Engineer: An isoleucine near the target's C-terminus sits against three side chains of our nanobody. The target is a nuclear transport factor 2 family protein from Bacteroidota.

Its sequence is: MRTTKEVWEHHCIAFANANIDDVMFDFADDAIYVTTNKVIKGKENIYKQYDNHFKSLEVGSTSKIVSETIEGEIVFFEWTADTPSIYIADGVDTFVIRDGFIVAQTVRGTVISKVK

The starting nanobody is: QVQLVESGGGLVQAGGSLRLSCAASGRSISDFLMAWFRQAPGKEREFVAAVTSSDKIYYADSVKGRFTISRDNAKNTVFLQMNSLKPEDTAVYYCAALEEVDVSEPGERENYWGQGTQVTVSS

Predicted structure:
């Protein structure tokens, strides 16, 4: 059974490779994805979030994890993104990782559009 | 609909200061993330600073400690105080009123842009 840190490290590699199947391997079947006033339930619906993300990636896009904290089943991390069309300075996620799988993810970040 | 008009640009010597203003009409700036961008000749438009509707403030690394964004909702105006100016700050500066959108939400955005004001920093 993977530890919280092992799941987190695998997930980072999978996400960096834009490998949707590998990313989704880390989610429990009944995982939830939580944002401001919205909850997405179940692995198949979370798949759609990641699929849209990877399909929308622009050439020249970069992102960076700027801090991470791992405690028990919790991974808290802050990130930035800089793409041809947007900038995000305040990305923040939490993963709850239990029994070797992500059971919950929260996401928040303010999109600063670079385009008219 | 929102109209944005920048002012306060000009020619200044390196080490000097300028204060840019962006007057908005049509809707309250309190509904938007207000941002400054800049574009030098031959370069892509670059993020400078932003203030959210909840007063969170972000700066590009290149301007941190030198520039200050602020807004006055009662005057419907956003400001950019630029100190310790360098020749590389020379650009047209644009004010933008951006719909505040969470990264997890797809959708169309309401974005409004001014026509820009020239800042020239001489050495």
């Amino acid at each position: 059974m993977r530890t919280t840190k092992e799941v987190w490290e695998h997930h980072c590699i999978a996400f960096a490779n834009a490998n949707i199947d590998d990313v989704m391997f880390d989610f429990a079947d009944d995982a939830i994805y939580v944002t401001t006033n919205k909850v997405i339930k179940g692995k198949e619906n979370i798949y759609k979030q990641y699929d849209n993300h990877f399909k929308s990636l622009e050439v020249g896009s970069t992102s960076k994890i700027v801090s991470e904290t791992i405690e028990g089943e919790i991974v808290f991390f802050e990130w930035t993104a800089d793409t041809p069309s947007i900038y995000i300075a305040d990305g923040v996620d939490t993963f709850v990782i239990r029994d070797g799988f992500i059971v919950a993810q929260t996401v928040r970040g303010t999109v600063i559009s670079k385009v008219k | 609909q929102v109209q944005l008009v920048e002012s306060g640009g000009g020619l200044v010597q390196a080490g000097g200061s300028l204060r840019l203003s962006c007057a908005a009409s049509g809707r309250s700036i309190s509904d938007f993330l207000m941002a400054w961008f800049r574009q030098a000749p031959g370069k892509e438009r670059e993020f400078v600073a932003a203030v959210t509707s909840s007063d969170k403030i972000y700066y590009a690394d290149s301007v941190k400690g030198r520039f200050t964004i602020s807004r006055d909702n009662a005057k419907n105006t956003v400001f950019l105080q630029m100190n310790s100016l360098k020749p590389e700050d020379t650009a047209v500066y644009y004010c933008a009123a951006l719909e505040e959108v969470d990264v997890s939400e797809p959708g169309e955005r309401e974005n409004y842009w001014g026509q820009g004001t020239q800042v020239t920093v001489s050495s």

How do they meet?

Analyst: With each chain numbered sequentially, not by an antibody scheme, that residue is target Ile112, and it touches binder Leu33, Phe47 and Leu98. The binder's CDR3 loop pairs backbone to backbone with target Gly109 and Val111. All structures here are computed, and each edit's effect is inferred from how a model scores the interface, not measured. Edits are made on the best binder so far, the template.

Engineer: What comes of glutamine in place of Glu100, a CDR3 residue that grazes target Thr110?

Analyst: The design is predicted to bind worse. It has no reliable pose, so contacts cannot explain why.

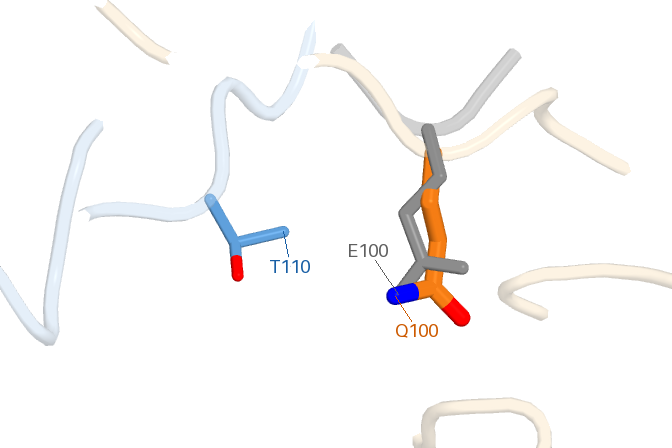
Glutamine in place of Glu100 near target Thr110, with the old side chain gray, the new one orange and target residues blue. Dashes in these pictures mark polar contacts in a single prediction; only those that persist from model to model count as bonds in the text.

Engineer: Suppose that edit comes with phenylalanine in place of Leu33 and aspartate in place of Ala50. In CDR1, Leu33 rests on target Ile112, which Ala50 in CDR2 only brushes.

Analyst: Predicted affinity decreases sharply, again without a dependable pose. Bulk or charge beside the target's isoleucine may be unwelcome, but the three effects cannot be separated.

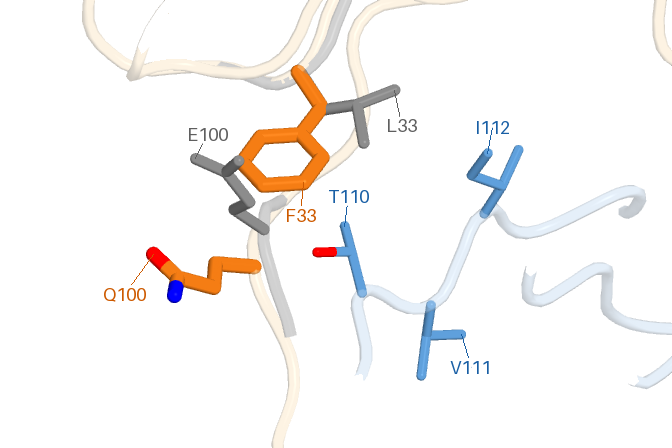
Phenylalanine in place of Leu33 and glutamine in place of Glu100, laid onto the earlier pose, with target Thr110, Val111 and Ile112.

Engineer: What about tyrosine in place of Lys56, leucine in place of Ser104 and tyrosine in place of Asn111? Lys56 in CDR2 has no stable partner, while in CDR3 Ser104 touches target Thr35 and Asn111 hydrogen-bonds to target Ser113.

Analyst: This design is far inferior by the score. Its placement is uncertain and no single edit can be blamed. The starting nanobody remains the template.

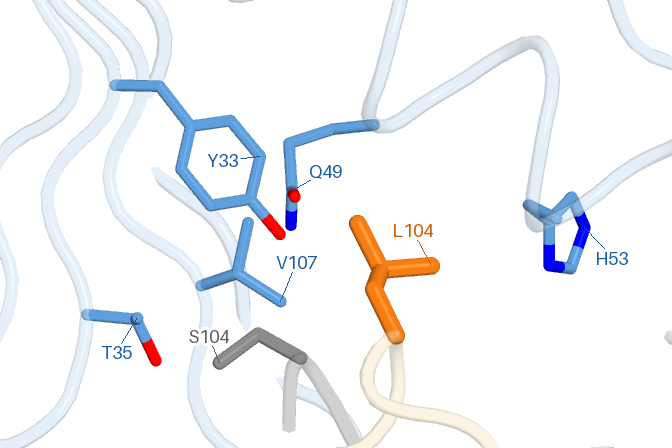
Leucine in place of Ser104, with target Tyr33, Thr35 and Gln49.

Engineer: And asparagine in place of Leu98, the CDR3 residue against target Ile112?

Analyst: The modelled interface improves, and this becomes the template. Asn98 lies against target Ser113 and hydrogen-bonds to its backbone, while binder Asn111 and Trp113 gain bonds to the backbone of target Val115. An amide probably suits this spot because it can satisfy exposed backbone groups, which leucine cannot.

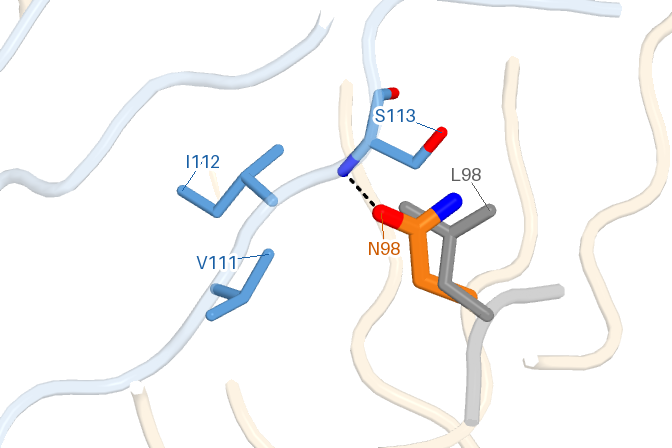
Asparagine in place of Leu98, with target Val111, Ile112 and Ser113.

Engineer: Binder Ser104 now hydrogen-bonds to target Thr35. How does isoleucine in place of Ser104 fare?

Analyst: It is predicted to diminish binding. Ile104 touches target Tyr33, Thr35 and Gln49, and binder Asp102 bonds to the backbone of target Thr36. However, binder residues 101 to 103 lose their hydrogen bonds to the backbone of target Gly109 and Val111, which may outweigh the new packing in this template.

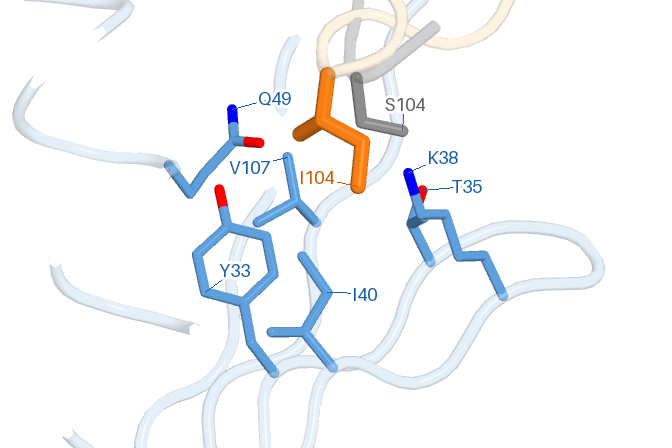
Isoleucine in place of Ser104, with target Tyr33, Thr35 and Gln49.

Engineer: What of tyrosine in place of Arg109, which leans on target Val111 from CDR3?

Analyst: Predicted affinity is about the same, so the template stands. The tyrosine finds no lasting contact, suggesting that the arginine's contact contributes little.

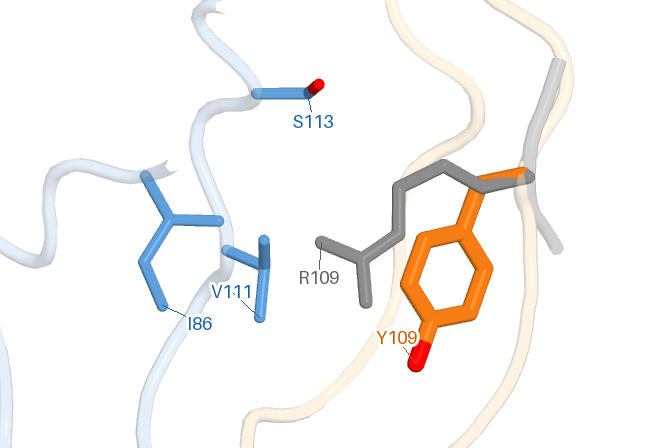
Tyrosine in place of Arg109, with target Ile86, Val111 and Ser113.

Engineer: In CDR3, Asp102 touches target Arg108 and bonds to the backbone of target Gly109. What happens with histidine in place of Asp102?

Analyst: The design is level by the score and is not kept. His102 hydrogen-bonds to target Arg108 and also touches target Thr36, Gly109 and Thr110, while binder Val103 trades target Ile88 for Val107. One set of contacts seems to replace another of similar worth.

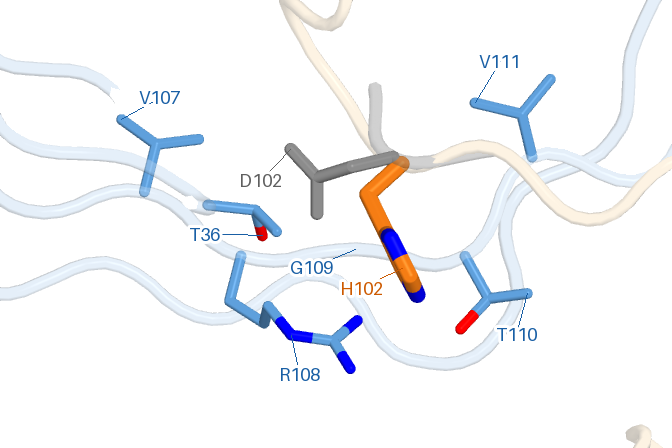
Histidine in place of Asp102, with target Thr36, Arg108, Gly109 and Thr110.

Engineer: And glycine in place of Glu105, a CDR3 residue with no consistent target contact?

Analyst: That design is predicted to bind worse. Glycine has no partner either, and binder Asp102 gains a bond to target Thr36, so the contacts do not explain it. Glycine may make the loop too flexible.

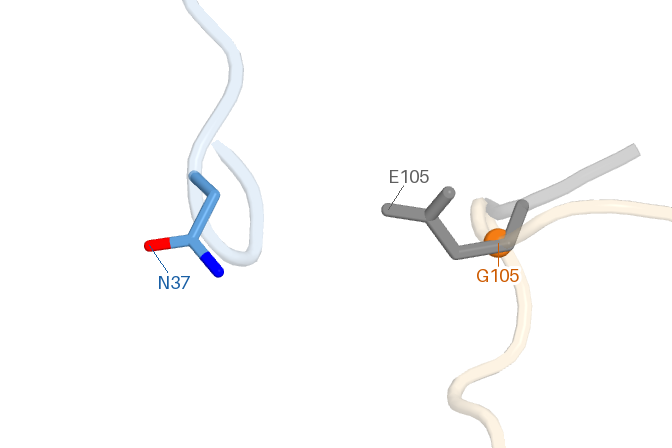
Glycine in place of Glu105, with target Asn37.

Engineer: In CDR2, Tyr58 lies on target Ala89 and Asp90 and hydrogen-bonds to the latter. What does phenylalanine in place of Tyr58 do?

Analyst: Predicted affinity increases greatly, and the edit joins the template. The ring keeps both neighbours and also reaches target Thr110 and Ile112. Binder Ala50 closes on that isoleucine, and binder Lys56 forms a salt bridge with target Asp90. Removing the hydroxyl probably lets the ring settle onto nonpolar surface, outweighing the hydrogen bonds that binder Val101 and Asp102 lose to the target backbone.

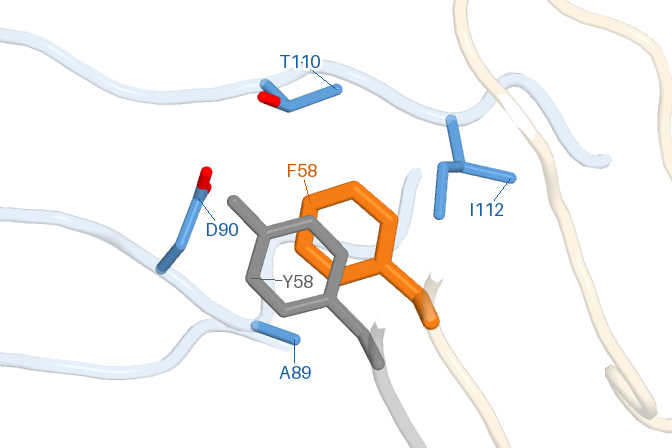
Phenylalanine in place of Tyr58, with target Ala89, Asp90, Thr110 and Ile112.

Engineer: Given that bridge to target Asp90, what about arginine in place of Lys56?

Analyst: The modelled interface deteriorates. Arginine keeps the bridge but sits near the like charge of target Arg108, and binder Phe58 loses target Thr110 and Ile112. Those changes may be the cost in this setting, even though the CDR3 bonds to the target backbone return.

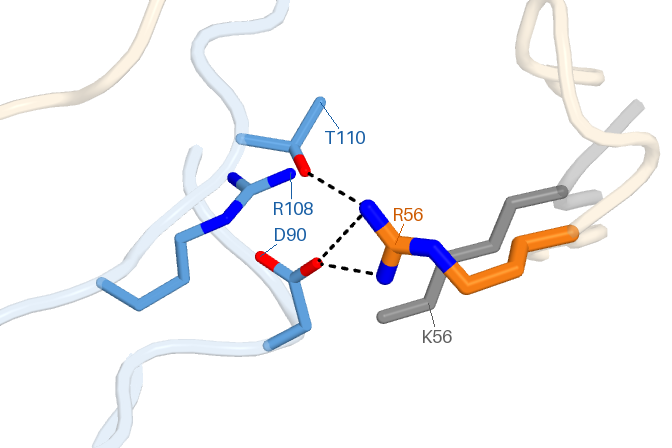
Arginine in place of Lys56, with target Asp90, Arg108 and Thr110.

Engineer: In this template, Ser104 touches target Tyr33 and bonds to target Lys38 and, through its own backbone, target Gln49. How about asparagine in place of Ser104?

Analyst: It is predicted to diminish binding greatly. Asn104 bonds to target Tyr33 and touches target Val107, but the serine's bonds are gone, and binder Val103 leaves target Val107 and Arg108 for Ile88. The amide may seat the loop less favorably, despite restored bonds to the target backbone.

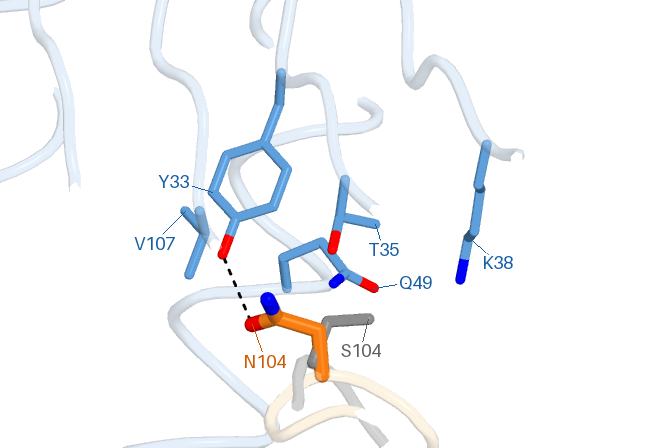
Asparagine in place of Ser104, with target Tyr33, Lys38, Gln49 and Val107.

Engineer: Take methionine in place of Ala50, arginine in place of Pro106 and alanine in place of Arg109. Ala50 touches target Ile112, Pro106 in CDR3 rests on target Ile86 and Val111, and Arg109 now meets target Ser113.

Analyst: The design is predicted to bind far worse, and the pose shifts. Met50 reaches target Ala89, Asp90 and Ile112, but Arg106 only skims target Asn52 and Ala109 has no stable partner. Binder framework residues Phe37 and Arg45 lose target Lys114. Crowding at position 50 or loss of the proline could be responsible, though neither is isolated.

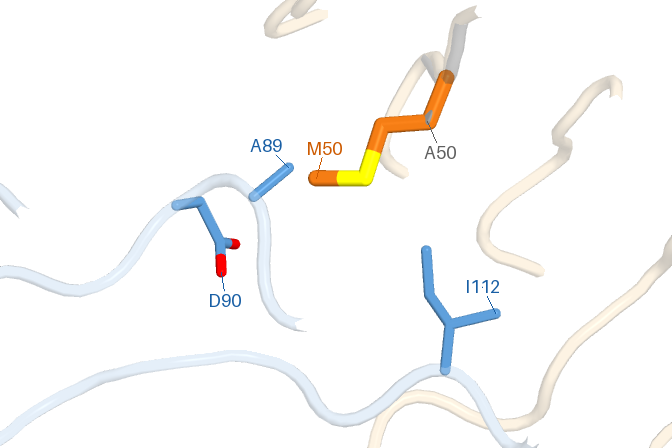
Methionine in place of Ala50, with the old binder laid onto the new pose beside target Ala89, Asp90 and Ile112.

Engineer: What about arginine in place of Lys56, isoleucine in place of Ser104 and tyrosine in place of Gly107? Lys56 bridges to target Asp90, Ser104 meets target Tyr33, Lys38 and Gln49, and Gly107 in CDR3 has no regular contact.

Analyst: Together they are predicted to boost binding, and all three enter the template. Tyr107 lies on target Ser85 and Ile86, and Ile104 on target Tyr33, Thr35 and Gln49. Arg56 keeps the bridge and bonds to target Thr110, though it is close to target Arg108. The arginine and isoleucine each fare worse alone, the latter on an older template, so either the tyrosine compensates or the edits depend on one another.

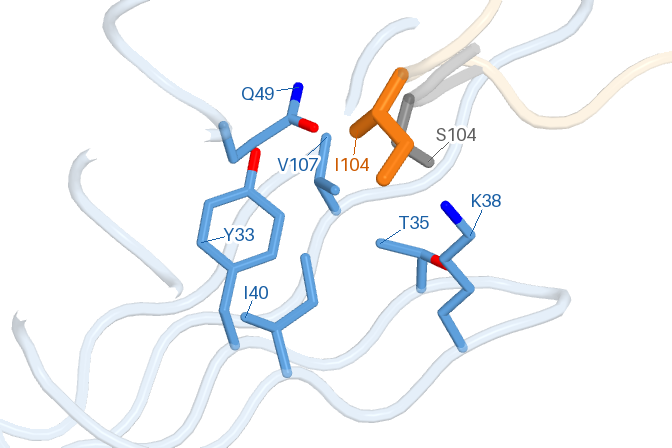
Isoleucine in place of Ser104, with target Tyr33, Thr35, Lys38 and Gln49.

Engineer: Consider threonine in place of Val101, serine in place of Ile104 and aspartate in place of Glu105. Val101 touches target Val111, Ile104 has the contacts you just named, and Glu105 now forms a salt bridge with target Lys38.

Analyst: Predicted affinity decreases. Thr101 hardly reaches target Val111, Ser104 swaps packing for bonds to target Lys38 and Gln49, and the shorter Asp105 loses the bridge. Any of these could contribute.

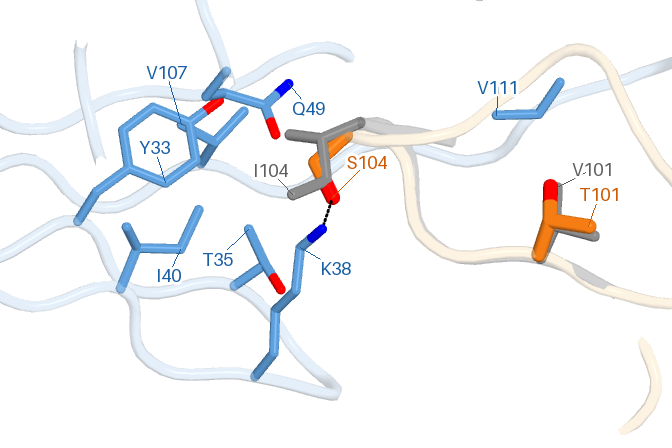
Serine in place of Ile104 and threonine in place of Val101, with target Tyr33, Lys38, Gln49 and Val111.

Engineer: And tyrosine in place of Leu33, which still rests on target Ile112?

Analyst: The modelled interface deteriorates severely. The tyrosine spans target Thr110 to Ile112 and bonds to the backbone of target Val111 and Ser113. Yet binder Asn98 no longer packs against target Ser113, and binder Arg45 and Tyr107 also lose contacts. The larger ring probably unseats other parts of the interface, so its extra hydrogen bonds do not pay.

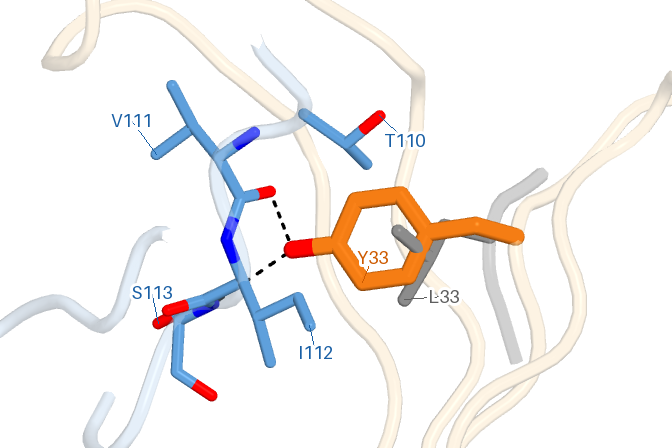
Tyrosine in place of Leu33, with target Thr110, Val111, Ile112 and Ser113.

Engineer: What follows from threonine in place of Tyr107, whose ring covers target Ser85 and Ile86?

Analyst: The design is inferior by the score. Threonine makes no persistent contact, and binder Pro106 comes away from target Ile86 and Val111. The ring may help hold its neighbour against the target.

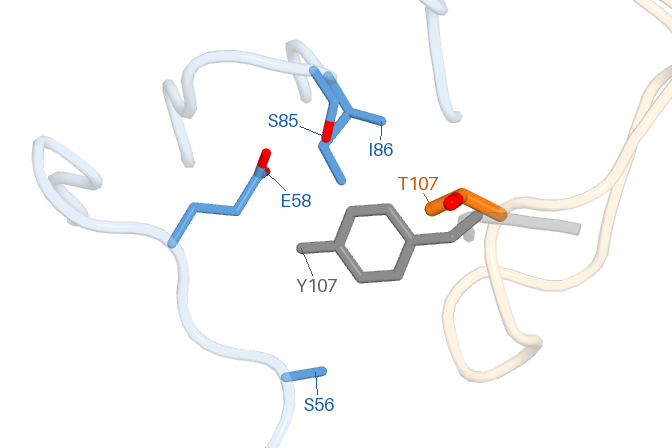
Threonine in place of Tyr107, with target Ser56, Glu58, Ser85 and Ile86.

Engineer: How does arginine in place of Tyr107 do on that same patch?

Analyst: It too is predicted to bind worse than the template. Arginine finds no steady partner, and the same proline contacts vanish. Length alone apparently cannot replace the aromatic ring.

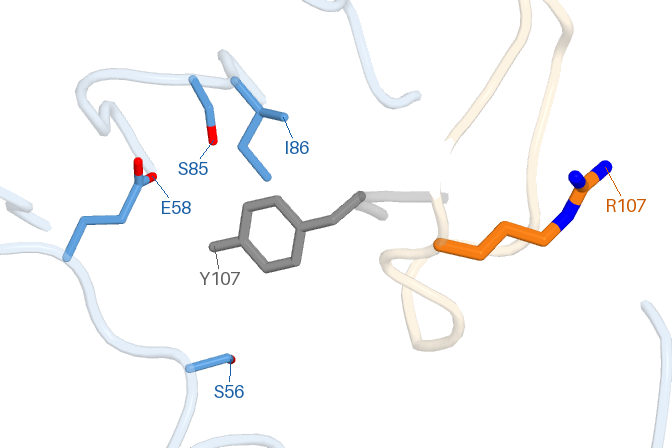
Arginine in place of Tyr107, with target Ser56, Glu58, Ser85 and Ile86.

Engineer: What about aspartate in place of Asn111, which hydrogen-bonds to target Ser113?

Analyst: Predicted binding is essentially unchanged, so asparagine stays. Aspartate keeps the bond, and binder Tyr107 gains one to target Glu58. Either small polar side chain seems to serve.

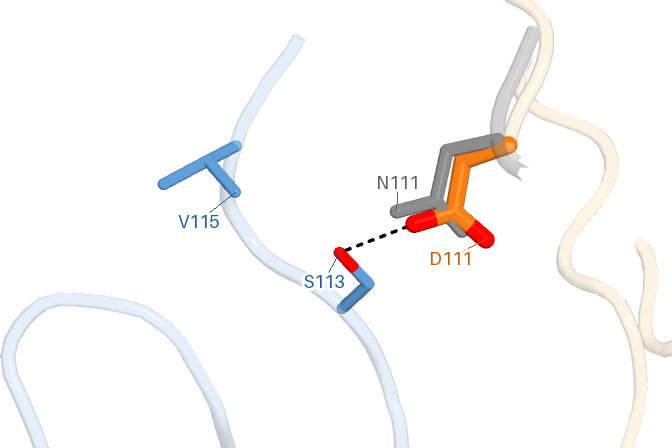
Aspartate in place of Asn111, with target Ser113 and Val115.

Engineer: Take valine in place of Ala50, leucine in place of Asn98 and histidine in place of Pro106. Ala50 touches target Ile112, Asn98 bonds to the backbone of target Ser113, and Pro106 lies on target Ile86 and Val111.

Analyst: Predicted affinity decreases steeply. Val50 and Leu98 both touch target Ile112, while binder Leu33 moves off it to target Thr110. The asparagine's bond is gone, and His106 only brushes target Asn52 and Ser56. Crowding and lost anchoring are plausible causes, but their shares are unknown.

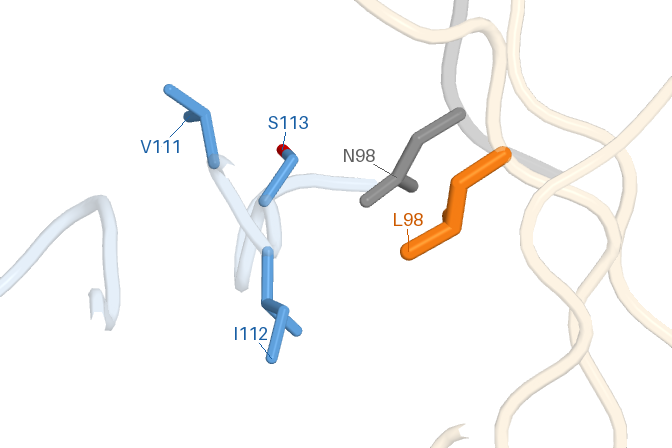
Leucine in place of Asn98, with target Val111, Ile112 and Ser113.

Engineer: Which design comes out best overall?

Analyst: The template carrying Arg56, Phe58, Asn98, Ile104 and Tyr107. It is predicted to bind far better than the start, and its interface is modelled with confidence.

Its sequence is: QVQLVESGGGLVQAGGSLRLSCAASGRSISDFLMAWFRQAPGKEREFVAAVTSSDRIFYADSVKGRFTISRDNAKNTVFLQMNSLKPEDTAVYYCAANEEVDVIEPYERENYWGQGTQVTVSS

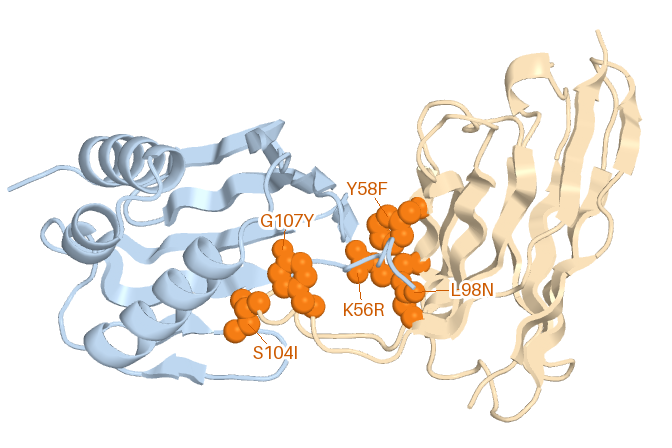
The whole final complex, with the target pale blue, the binder pale orange and side chains that differ from the start as orange spheres.

Engineer: So what does this target want from a binder?

Analyst: The predictions favor a snug nonpolar surround for target Ile112, made of binder Leu33, Phe37, Phe47, Ala50 and Phe58, with phenylalanine much preferred to tyrosine at 58. Along the target's tail they favor hydrogen-bonding partners: asparagine at binder position 98 and asparagine or aspartate at 111, with framework Arg45 and Trp113 alongside. A positive residue at binder position 56 pairs with target Asp90.

In CDR3, the favored design sets Val101 and Val103 against the stretch around target Val111, Glu105 beside target Lys38, and Pro106 and Tyr107 over target Ile86. Binder Arg56 and Ile104 are supported only in combination with that tyrosine.

The predictions argue against giving the binder tyrosine at 33, glutamine at 100, asparagine at 104, glycine at 105, or threonine or arginine at 107. They also disfavor enlarging Ala50 or replacing Pro106, although that evidence comes only from combined edits.